Tuning an antibody against a Hymenobacter receiver domain

The target was a response regulator receiver domain-containing protein from Hymenobacter, and the binder was an antibody Fv. The site was a mostly helical surface where hydrophobic side chains lay among charged and polar ones.

Target sequence: MLKERHKIFVVDDDPFCLKLMENALRINGFEDVHSFESGATCLNALIEEPDIIFLDQVMDSVSGTDTLKAIKRFNPDIYVVFVSGQQQVEVAVESLKYGAFDYIVKDEQLTSKIGAVLAKILVVRTMLARQKPPRSSRLLSFFNLLSFTFTFLGGLSLFSH

Starting heavy and light chains: VH: EVQLLESGGGLVQPGGSLRLSCAASGFTFSDYNMNWVRQAPGKGLEWVSSIYEDDDDTYYADSLKGRFTISRDNSKNTLYLQMNSLRAEDTAVYYCARDDRAKLDIWGQGTLVTVSS VL: QSVLTQPPSASGTPGQRVTISCTGTSSDIGNMNHMSWYQQLPGTAPKLLIYGTNKRPSGVPNRFSGSKSGTSASLAISGLRSEDFADYYCGTYNLITDKAVFGGGTRLEIK

This is the structural model for those sequences.
């Protein structure tokens, strides 16, 4: 199955949240999952070439936003999804300007939200592989492709723009 | 056929200025972070400056004390280094280098800057 | 400001194996995963040999290899040849501070 071919990083300084994310990903059929308790350890592991990173918004030493920026500077093709608490939505939306793909609010529907975001990423990756613009314009093309994708998939956009 | 070609080096008096250019070809320039690295005669490599592809953030070695400015023009596939208040210790071959995922995978042949009275 | 320390010279005979060390400080332990090695032949620009501590770019022979242990990285060159006479630099990039640093370089002589 194509899901098993994706390398996924999960970054959260709370070990309990890491276990919740690992389980949610396993339920969604993803088994190549690596967990990190800090932005710094995640950045050190980027040589492993992850496809998708689930990134906690608030972390003590290196913030989720600073970690996102470093990830995108390292390789803008990595899909980063913020995982945030409900009171942090405004910060998560602002952080989308720095290249995050989407965000997920931590609640009892976490497993289904992860599944939905992963499905969207898989669709976008397939479409971008057939239409490969320059990297600097990929963010703009990405927004256009997402709008097209959601129109065909029922009209829902994950970006607040 | 990926290439980087530096130009703009030469002889300059102390206190003077030079602007170096680096022309890129064979790849999508705007997708990559770029660096300047210099090498004084008979010495090792010294990182000078970097500029990022997605937000144009710039970073400099502490030893430069704000005398150099890195910039890029993605429409011309060109990287620049503006060097002001030049000193004898700035005499070096200046290389531009492409940064791909935290490694300098493509280097130009360098341009010599000589600062001498 | 990270400091990477290399021996100033190394030597070997044709066909032998040599290693070149690159030692960082304890603050550089995480950066060792992003260590690169560069070869500079006399009168030429540097060329990437090793990235990510132990990965070879396309076109680099497998007699060049890299490794790490603790705060040290090593470049190993097996089957030494006369054309391996060069200066070798380690370099790392700190993804958090956005600054790069090179070691002082090691001149490899082939006797």
């Amino acid at each position: 199955m194509l899901k098993e071919r994706h390398k996924i990083f999960v970054v959260d300084d709370d070990p309990f949240c890491l276990k919740l994310m690992e389980n949610a990903l396993r339920i969604n059929g993803f088994e190549d999952v690596h967990s990190f308790e800090s932005g710094a350890t995640c950045l050190n592991a980027l040589i492993e070439e992850p496809d998708i990173i689930f990134l906690d918004q608030v972390m003590d030493s290196v913030s989720g936003t600073d970690t996102l920026k470093a990830i995108k500077r390292f390789n803008p093709d990595i899909y980063v999804v913020f995982v945030s608490g409900q009171q942090q939505v405004e910060v998560a939306v602002e952080s989308l300007k720095y290249g995050a793909f989407d965000y997920i609010v931590k609640d009892e529907q976490l497993t289904s939200k992860i599944g939905a975001v992963l499905a969207k990423i898989l669709v976008v990756r397939t479409m971008l592989a057939r239409q490969k613009p320059p990297r600097s314009s990929r963010l703009l093309s990405f927004f256009n492709l997402l709008s097209f994708t959601f129109t065909f998939l029922g009209g829902l956009s994950l970006f607040s723009h | 056929e990926v290439q980087l070609l530096e130009s703009g080096g030469g002889l300059v008096q102390p206190g003077g200025s030079l602007r170096l250019s680096c022309a890129a070809s064979g790849f999508t320039f705007s997708d990559y972070n770029m660096n300047w690295v210099r090498q004084a005669p008979g010495k090792g490599l010294e990182w000078v400056s970097s500029i990022y592809e997605d937000d144009d953030d710039t970073y400099y070695a502490d030893s430069l004390k704000g005398r150099f400015t890195i910039s890029r023009d993605n429409s011309k596939n060109t990287l620049y280094l503006q060097m002001n208040s030049l000193r004898a210790e700035d005499t070096a071959v200046y290389y531009c280098a492409r940064d791909d995922r935290a490694k300098l995978d493509i280097w130009g042949q360098g341009t010599l800057v000589t600062v001498s009275s | 400001q990270s400091v990477l320390t290399q021996p100033p010279s190394a030597s070997g005979t044709p066909g032998q194996r040599v290693t070149i060390s690159c030692t960082g400080t304890s603050s550089d332990i995480g950066n060792m995963n992003h260590m690169s090695w560069y070869q500079q032949l006399p009168g030429t620009a540097p060329k990437l040999l090793i990235y990510g501590t132990n990965k070879r770019p396309s076109g680099v022979p497998n007699r060049f290899s890299g490794s790490k242990s603790g705060t040290s990285a090593s470049l190993a060159i097996s089957g030494l040849r006369s054309e391996d006479f060069a200066d070798y630099y380690c370099g790392t990039y700190n993804l958090i501070t956005d600054k790069a640093v090179f070691g002082g370089g090691t001149r490899l002589e082939i006797k």

Every structure and binding outcome here came from computation, with nothing measured in the lab. Residues are numbered sequentially along each chain, not by an antibody scheme.

At the start, the target's Arg73 formed salt bridges with heavy-chain Asp57 and light-chain Asp98 and lay against heavy-chain Tyr52, while its backbone was hydrogen-bonded to heavy-chain Asn33. Next door, the target's Phe74 met heavy-chain Arg101 and Ala102 and light-chain His34 and Leu95. The light chain also covered the helical stretch carrying the target's Ala40, Leu43, Asn44 and Ile47. Each mutant was built on the best design so far, called the reference, and compared with it.

Light-chain G52Q, in CDR-L2, was a far poorer predicted binder than the starting design. The glycine had only grazed the target's Ile47. The mutant could not be placed reliably on the target, so it offered no new contacts to interpret. One possibility is that a spot holding the smallest residue could not take a long side chain without disturbing its neighbours.

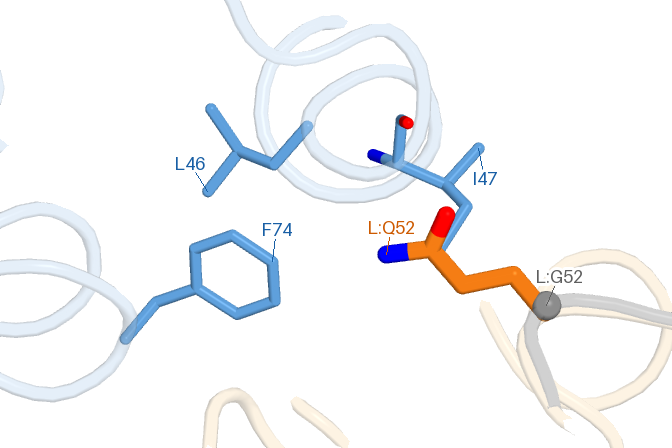
Light-chain G52Q is laid onto the earlier design's pose, with the old residue in gray, the new one in orange and the target's Leu46, Ile47 and Phe74 in blue. Each close-up shows one of several predicted models, with close polar atoms joined by dashes; a bond that most other predictions lack is treated as absent in the text.

Light-chain K55R, in the same loop, gave a better predicted binder. Lysine had simply rested against the target's Ile47. Arginine kept that contact, hydrogen-bonded to the Ile47 backbone and formed a salt bridge with the target's Glu48. Its broad guanidinium group can serve several acceptors at once, which probably suited this polar edge of the site. The mutant became the reference.

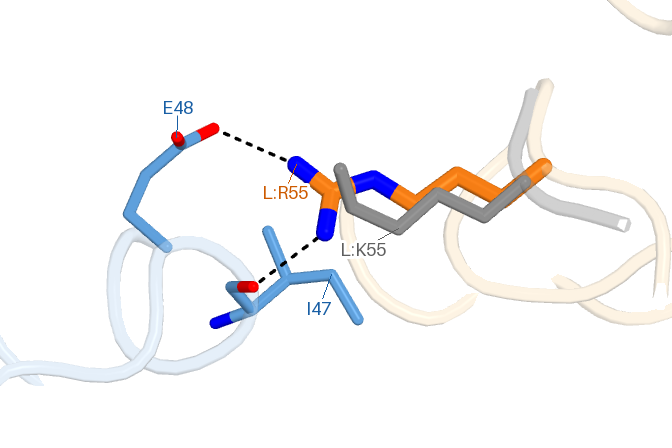
Light-chain K55R is shown with the target's Ile47 and Glu48.

With light-chain I96L, in CDR-L3, predicted binding was about the same. Isoleucine had touched the target's Ala40 and Leu43, whereas leucine touched Leu43 and Val62. This looked like an even trade of hydrophobic contacts, and the swap was not kept.

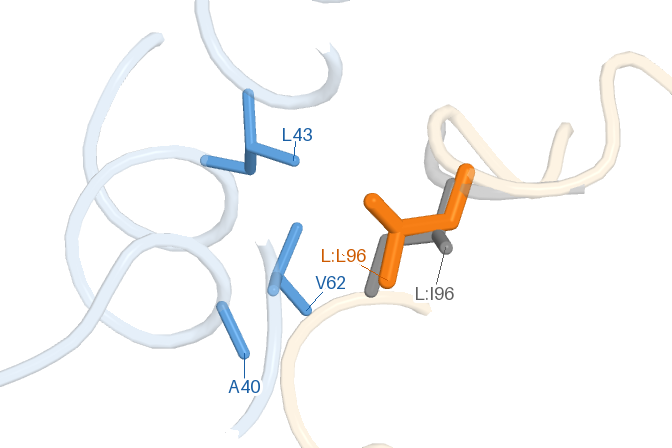
Light-chain I96L is shown with the target's Ala40, Leu43 and Val62.

The neighbouring swap, light-chain L95M, made neither a better nor a poorer predicted binder. Methionine lay against the target's Leu43 and Phe74 just as leucine had. Either nonpolar side chain apparently covered this patch adequately, and leucine stayed.

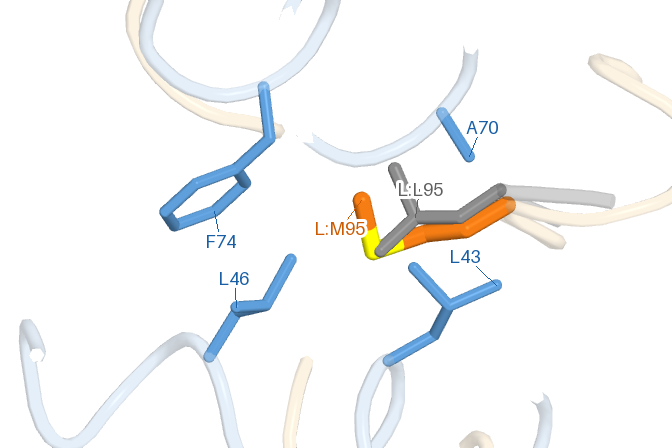
Light-chain L95M appears beside the target's Leu43, Leu46, Ala70 and Phe74.

A mutant combining heavy-chain Y52S/R101M with light-chain G30A was a comparable predicted binder to the reference. In CDR-H2, serine gave up the tyrosine's contact with the target's Arg73. In CDR-H3, methionine lost the salt bridge that arginine made to the target's Glu49 in this reference, but still lay along Phe74 and Asn75. In CDR-L1, alanine brushed the target's Asn44 as lightly as glycine had, while light-chain Asn33 gained a backbone hydrogen bond to that residue. The losses may have been cheap, or they may have been offset, and the combined swaps could not settle which. None was carried forward.

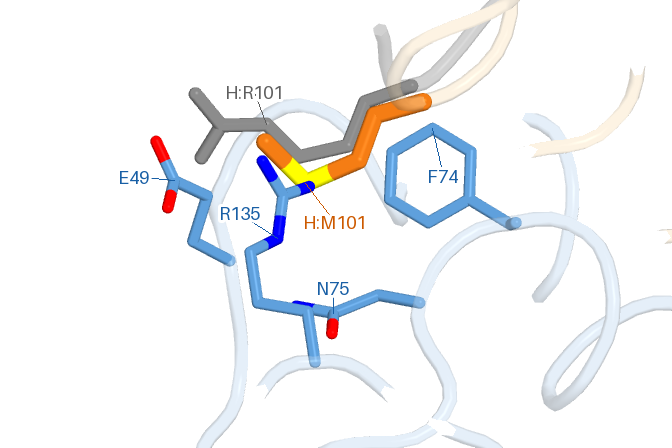
Heavy-chain R101M is shown with the target's Glu49, Phe74, Asn75 and Arg135.

On its own, heavy-chain R101N produced a far poorer predicted binder. Asparagine still touched the target's Phe74, but lost both the Glu49 salt bridge and the Asn75 contact. Methionine had also lacked the salt bridge without any such drop, albeit alongside other swaps. That comparison suggested that a long side chain with some nonpolar surface mattered here, perhaps more than the charge. Arginine remained.

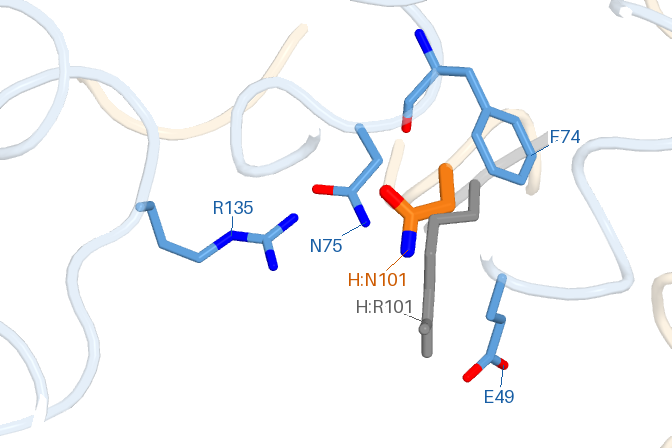
Heavy-chain R101N is shown with the target's Glu49, Phe74, Asn75 and Arg135.

Heavy-chain E53L, in CDR-H2, was a better predicted binder. Glutamate had made only glancing contact with the target's Pro76 and Arg135, with no salt bridge to the latter. Leucine settled against Pro76, and heavy-chain Tyr59 came into contact with the target's Arg73. The nonpolar proline ring was probably better matched by a hydrocarbon than by a carboxylate, which is costly to pull out of water. This swap joined light-chain K55R in the reference.

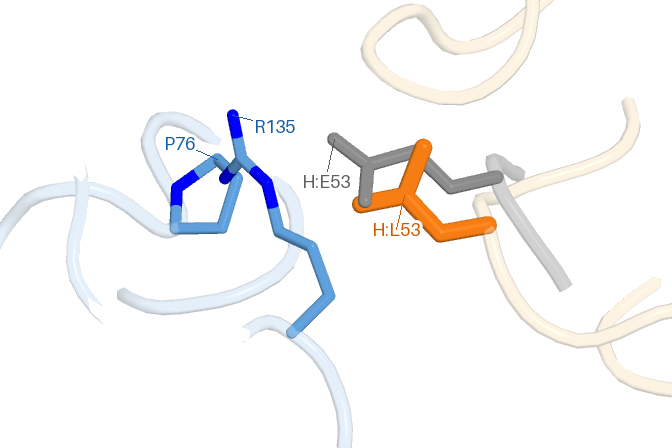
Heavy-chain E53L appears with the target's Pro76 and Arg135.

Light-chain I96L came up again on this new background and was an equivalent predicted binder. Here isoleucine only skimmed the target's Leu43 and Val62, and leucine sat more firmly against both. The closer fit brought no evident benefit, for reasons the contacts did not reveal, and isoleucine was retained.

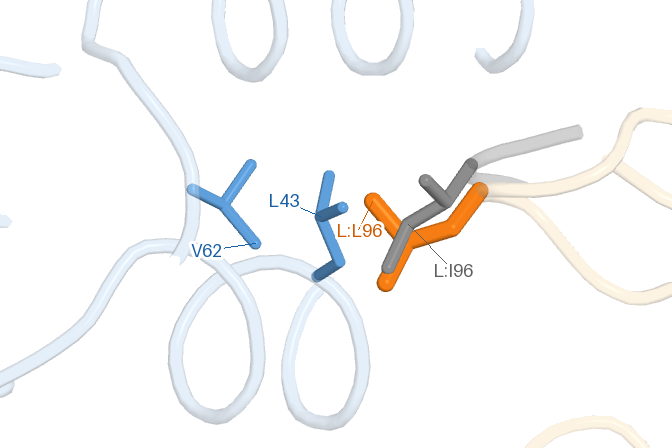
Light-chain I96L is shown with the target's Leu43 and Val62.

Heavy-chain Y59L, in CDR-H2, left predicted binding essentially unchanged. Tyrosine had both leaned on the target's Arg73 and hydrogen-bonded to it, while leucine hardly reached it. Elsewhere, light-chain His34 gained contact with the target's Asn44 and a hydrogen bond to its backbone, and light-chain Leu95 lost contact with the target's Phe74. The gains may have balanced the losses, or Arg73 may have had partners to spare. The reference stood.

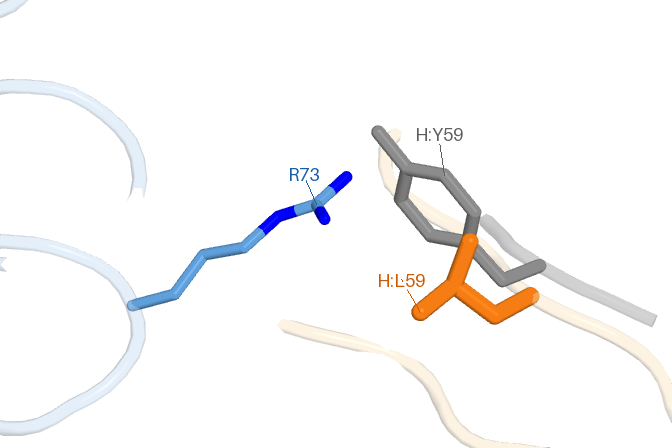
Heavy-chain Y59L is drawn next to the target's Arg73.

Heavy-chain R101K together with light-chain D98P/A100L yielded a better predicted binder. Lysine preserved the salt bridge to the target's Glu49 and the contacts with Phe74 and Asn75, and it also lay against Glu49. In CDR-L3, proline stayed in contact with the target's Arg73 but gave up the aspartate's salt bridge, and position 100 made no consistent target contact as either alanine or leucine.

Around these swaps, light-chain Met32, Leu95 and Ile96 gained contacts with the target's Ala40, Ala70 and Leu43, respectively. Light-chain Asn33 lost a hydrogen bond to the backbone of the target's Asn44, and light-chain His34 lost touch with the target's Leu46. Proline may have stiffened CDR-L3 in a shape that favored hydrophobic contact, but no single swap could be given the credit. All three entered the reference.

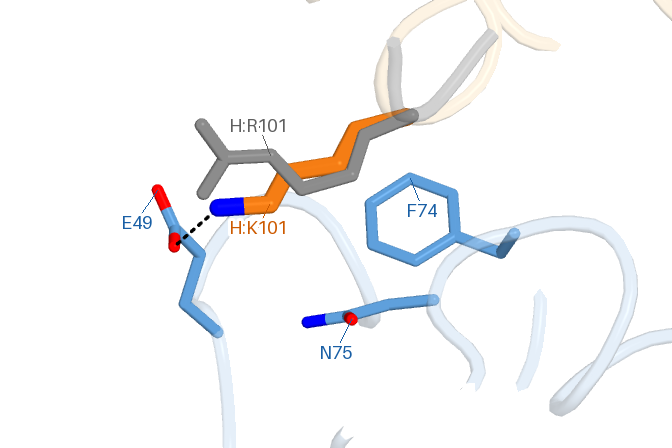
Heavy-chain R101K is shown with the target's Glu49, Phe74 and Asn75.

Heavy-chain Y52R made a poorer predicted binder. Like the tyrosine, the new arginine lay against the target's Arg73, but it brought two positive charges close together. The salt bridge from heavy-chain Asp57 to Arg73 disappeared, as did the close fit of heavy-chain Lys101 against the target's Glu49 and of light-chain Ile96 against the target's Asp66. Since serine had been tolerated here in a combined mutant, repulsion seemed a likelier cause than loss of the aromatic ring. The swap was dropped.

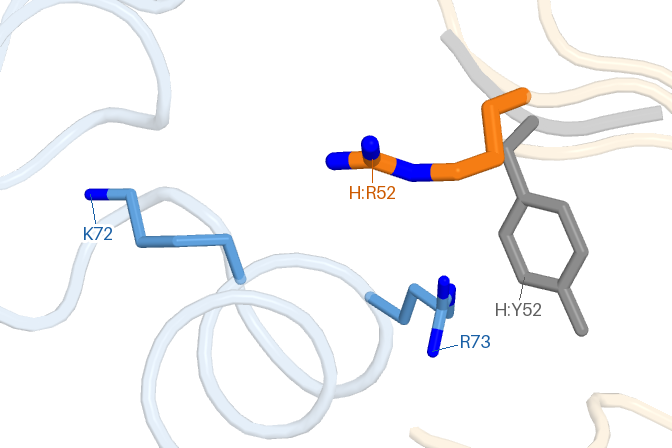
Heavy-chain Y52R appears with the target's Lys72 and Arg73.

The light-chain N33T mutant, altered in CDR-L1, was on a par with the reference as a predicted binder. By now the asparagine was only marginally in touch with the target's Asn44, and the same held for threonine. Light-chain Leu95 lost its contact with the target's Ala70 at no apparent cost. Light-chain position 33 seemed peripheral in this pose, and it stayed asparagine.

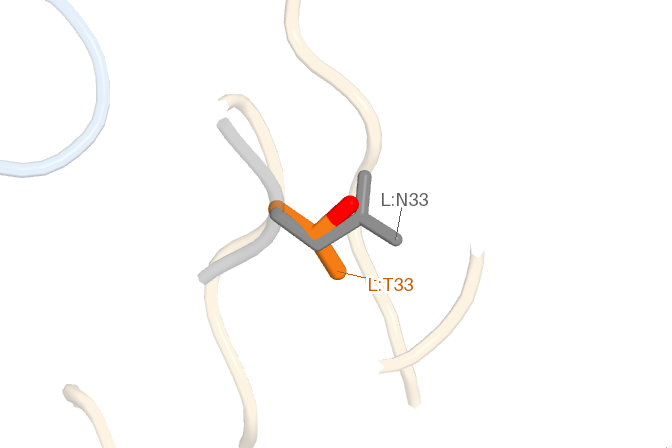
Light-chain N33T is shown with no target residue near enough to be drawn.

Light-chain L95N resulted in a poorer predicted binder. Leucine had nestled against the target's Ala70, Arg73 and Phe74, with a backbone hydrogen bond to Arg73. Asparagine managed only faint contact with the target's Leu43 and Ala70, and light-chain Met32 and Ile96 lost their contacts with the target's Ala40 and Asp66, respectively. New hydrogen bonds from heavy-chain Asp31 to the target's Arg135 and from light-chain Asn33 to the target's Asn44 did not make up the difference. Given that methionine had been tolerated, this position probably needed nonpolar bulk. Leucine was kept.

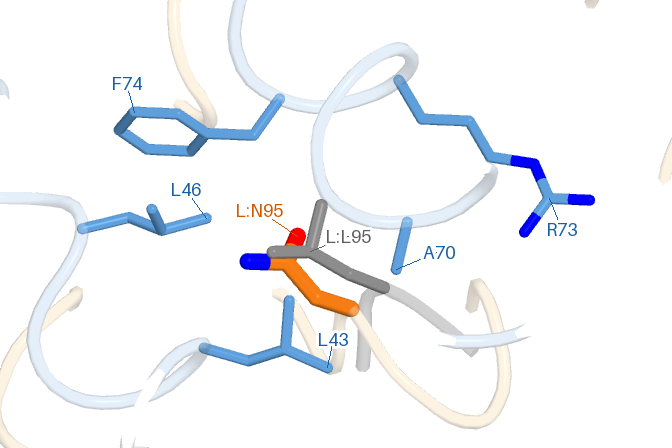
Light-chain L95N is drawn among the target's Leu43, Leu46, Ala70, Arg73 and Phe74.

With light-chain G52L, the design was a poorer predicted binder. Leucine reached the target's Ile47 and Phe74, where glycine had scarcely met Ile47, and light-chain Arg55 gained a salt bridge to the target's Glu49. However, light-chain Tyr51, light-chain Met32 and heavy-chain Lys101 no longer fitted closely against the target's Ile47, Ala40 and Glu49, respectively. The added bulk appeared to win its contacts by displacing others. Polar glutamine and nonpolar leucine had now both done harm here, pointing to size as the problem, and glycine remained.

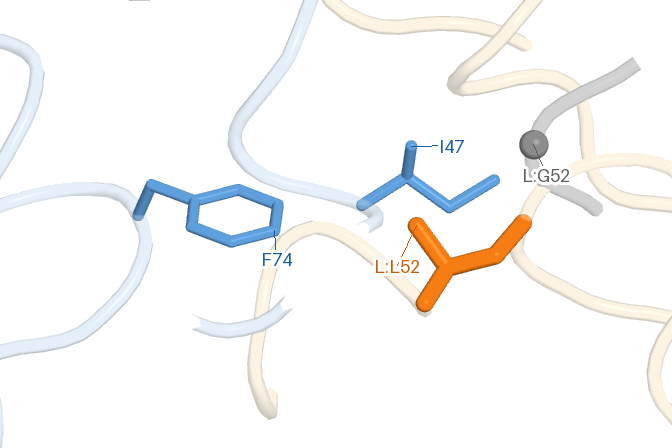
Light-chain G52L is shown with the target's Ile47 and Phe74.

Heavy-chain D57N, in CDR-H2, was about as good a predicted binder as the reference. The aspartate's salt bridge to the target's Arg73 vanished, and asparagine found no lasting contact in its place. Meanwhile, heavy-chain Asp31 gained contact and hydrogen bonds with the target's Arg135. These may have compensated, or the salt bridge may have been worth little, as is common for those exposed to water. The swap was not adopted.

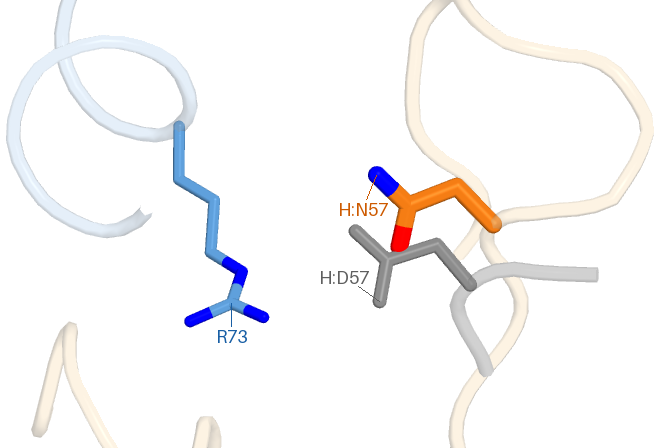
Heavy-chain D57N is drawn next to the target's Arg73.

The best design overall carried heavy-chain E53L/R101K and light-chain K55R/D98P/A100L. It was a far better predicted binder than the starting antibody, and its interface was modelled with confidence.

Final heavy and light chains: VH: EVQLLESGGGLVQPGGSLRLSCAASGFTFSDYNMNWVRQAPGKGLEWVSSIYLDDDDTYYADSLKGRFTISRDNSKNTLYLQMNSLRAEDTAVYYCARDDKAKLDIWGQGTLVTVSS VL: QSVLTQPPSASGTPGQRVTISCTGTSSDIGNMNHMSWYQQLPGTAPKLLIYGTNRRPSGVPNRFSGSKSGTSASLAISGLRSEDFADYYCGTYNLITPKLVFGGGTRLEIK

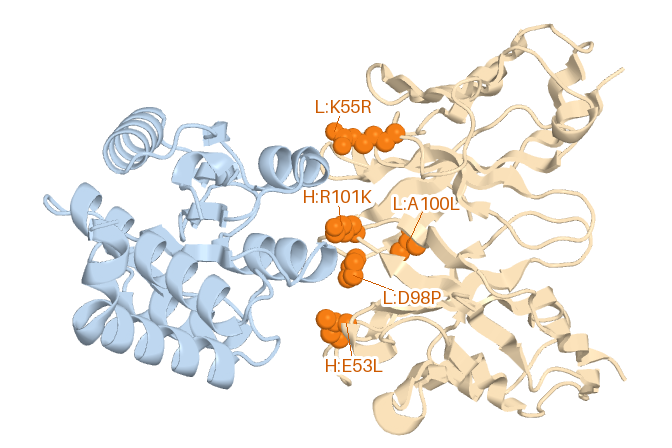
The whole final complex is shown with the target in pale blue, the binder in pale orange and the side chains that differ from the start as orange spheres.

The predictions favored a binder that surrounded the target's Arg73 and Phe74 and covered the nearby hydrophobic surface at Leu43 and Ala70. That meant a sizeable nonpolar side chain at light-chain 95, either leucine or methionine, with isoleucine or leucine beside it at 96. Heavy-chain 101 did well with a long side chain lying across the target's Phe74 and Asn75, and in the best design this was a lysine paired with the target's Glu49. At the edges, the predictions favored arginine at light-chain 55 for the target's Ile47 and Glu48, and leucine at heavy-chain 53 for the target's Pro76. Heavy-chain Lys101 and light-chain Pro98 and Leu100 were supported only as a set.

Individual salt bridges to the target's Arg73 appeared dispensable, and extra contacts did not always improve predicted binding. The changes to avoid, by these predictions, were a positive charge at heavy-chain 52 beside that arginine, a short polar side chain at heavy-chain 101 or light-chain 95, and a bulky replacement for light-chain Gly52.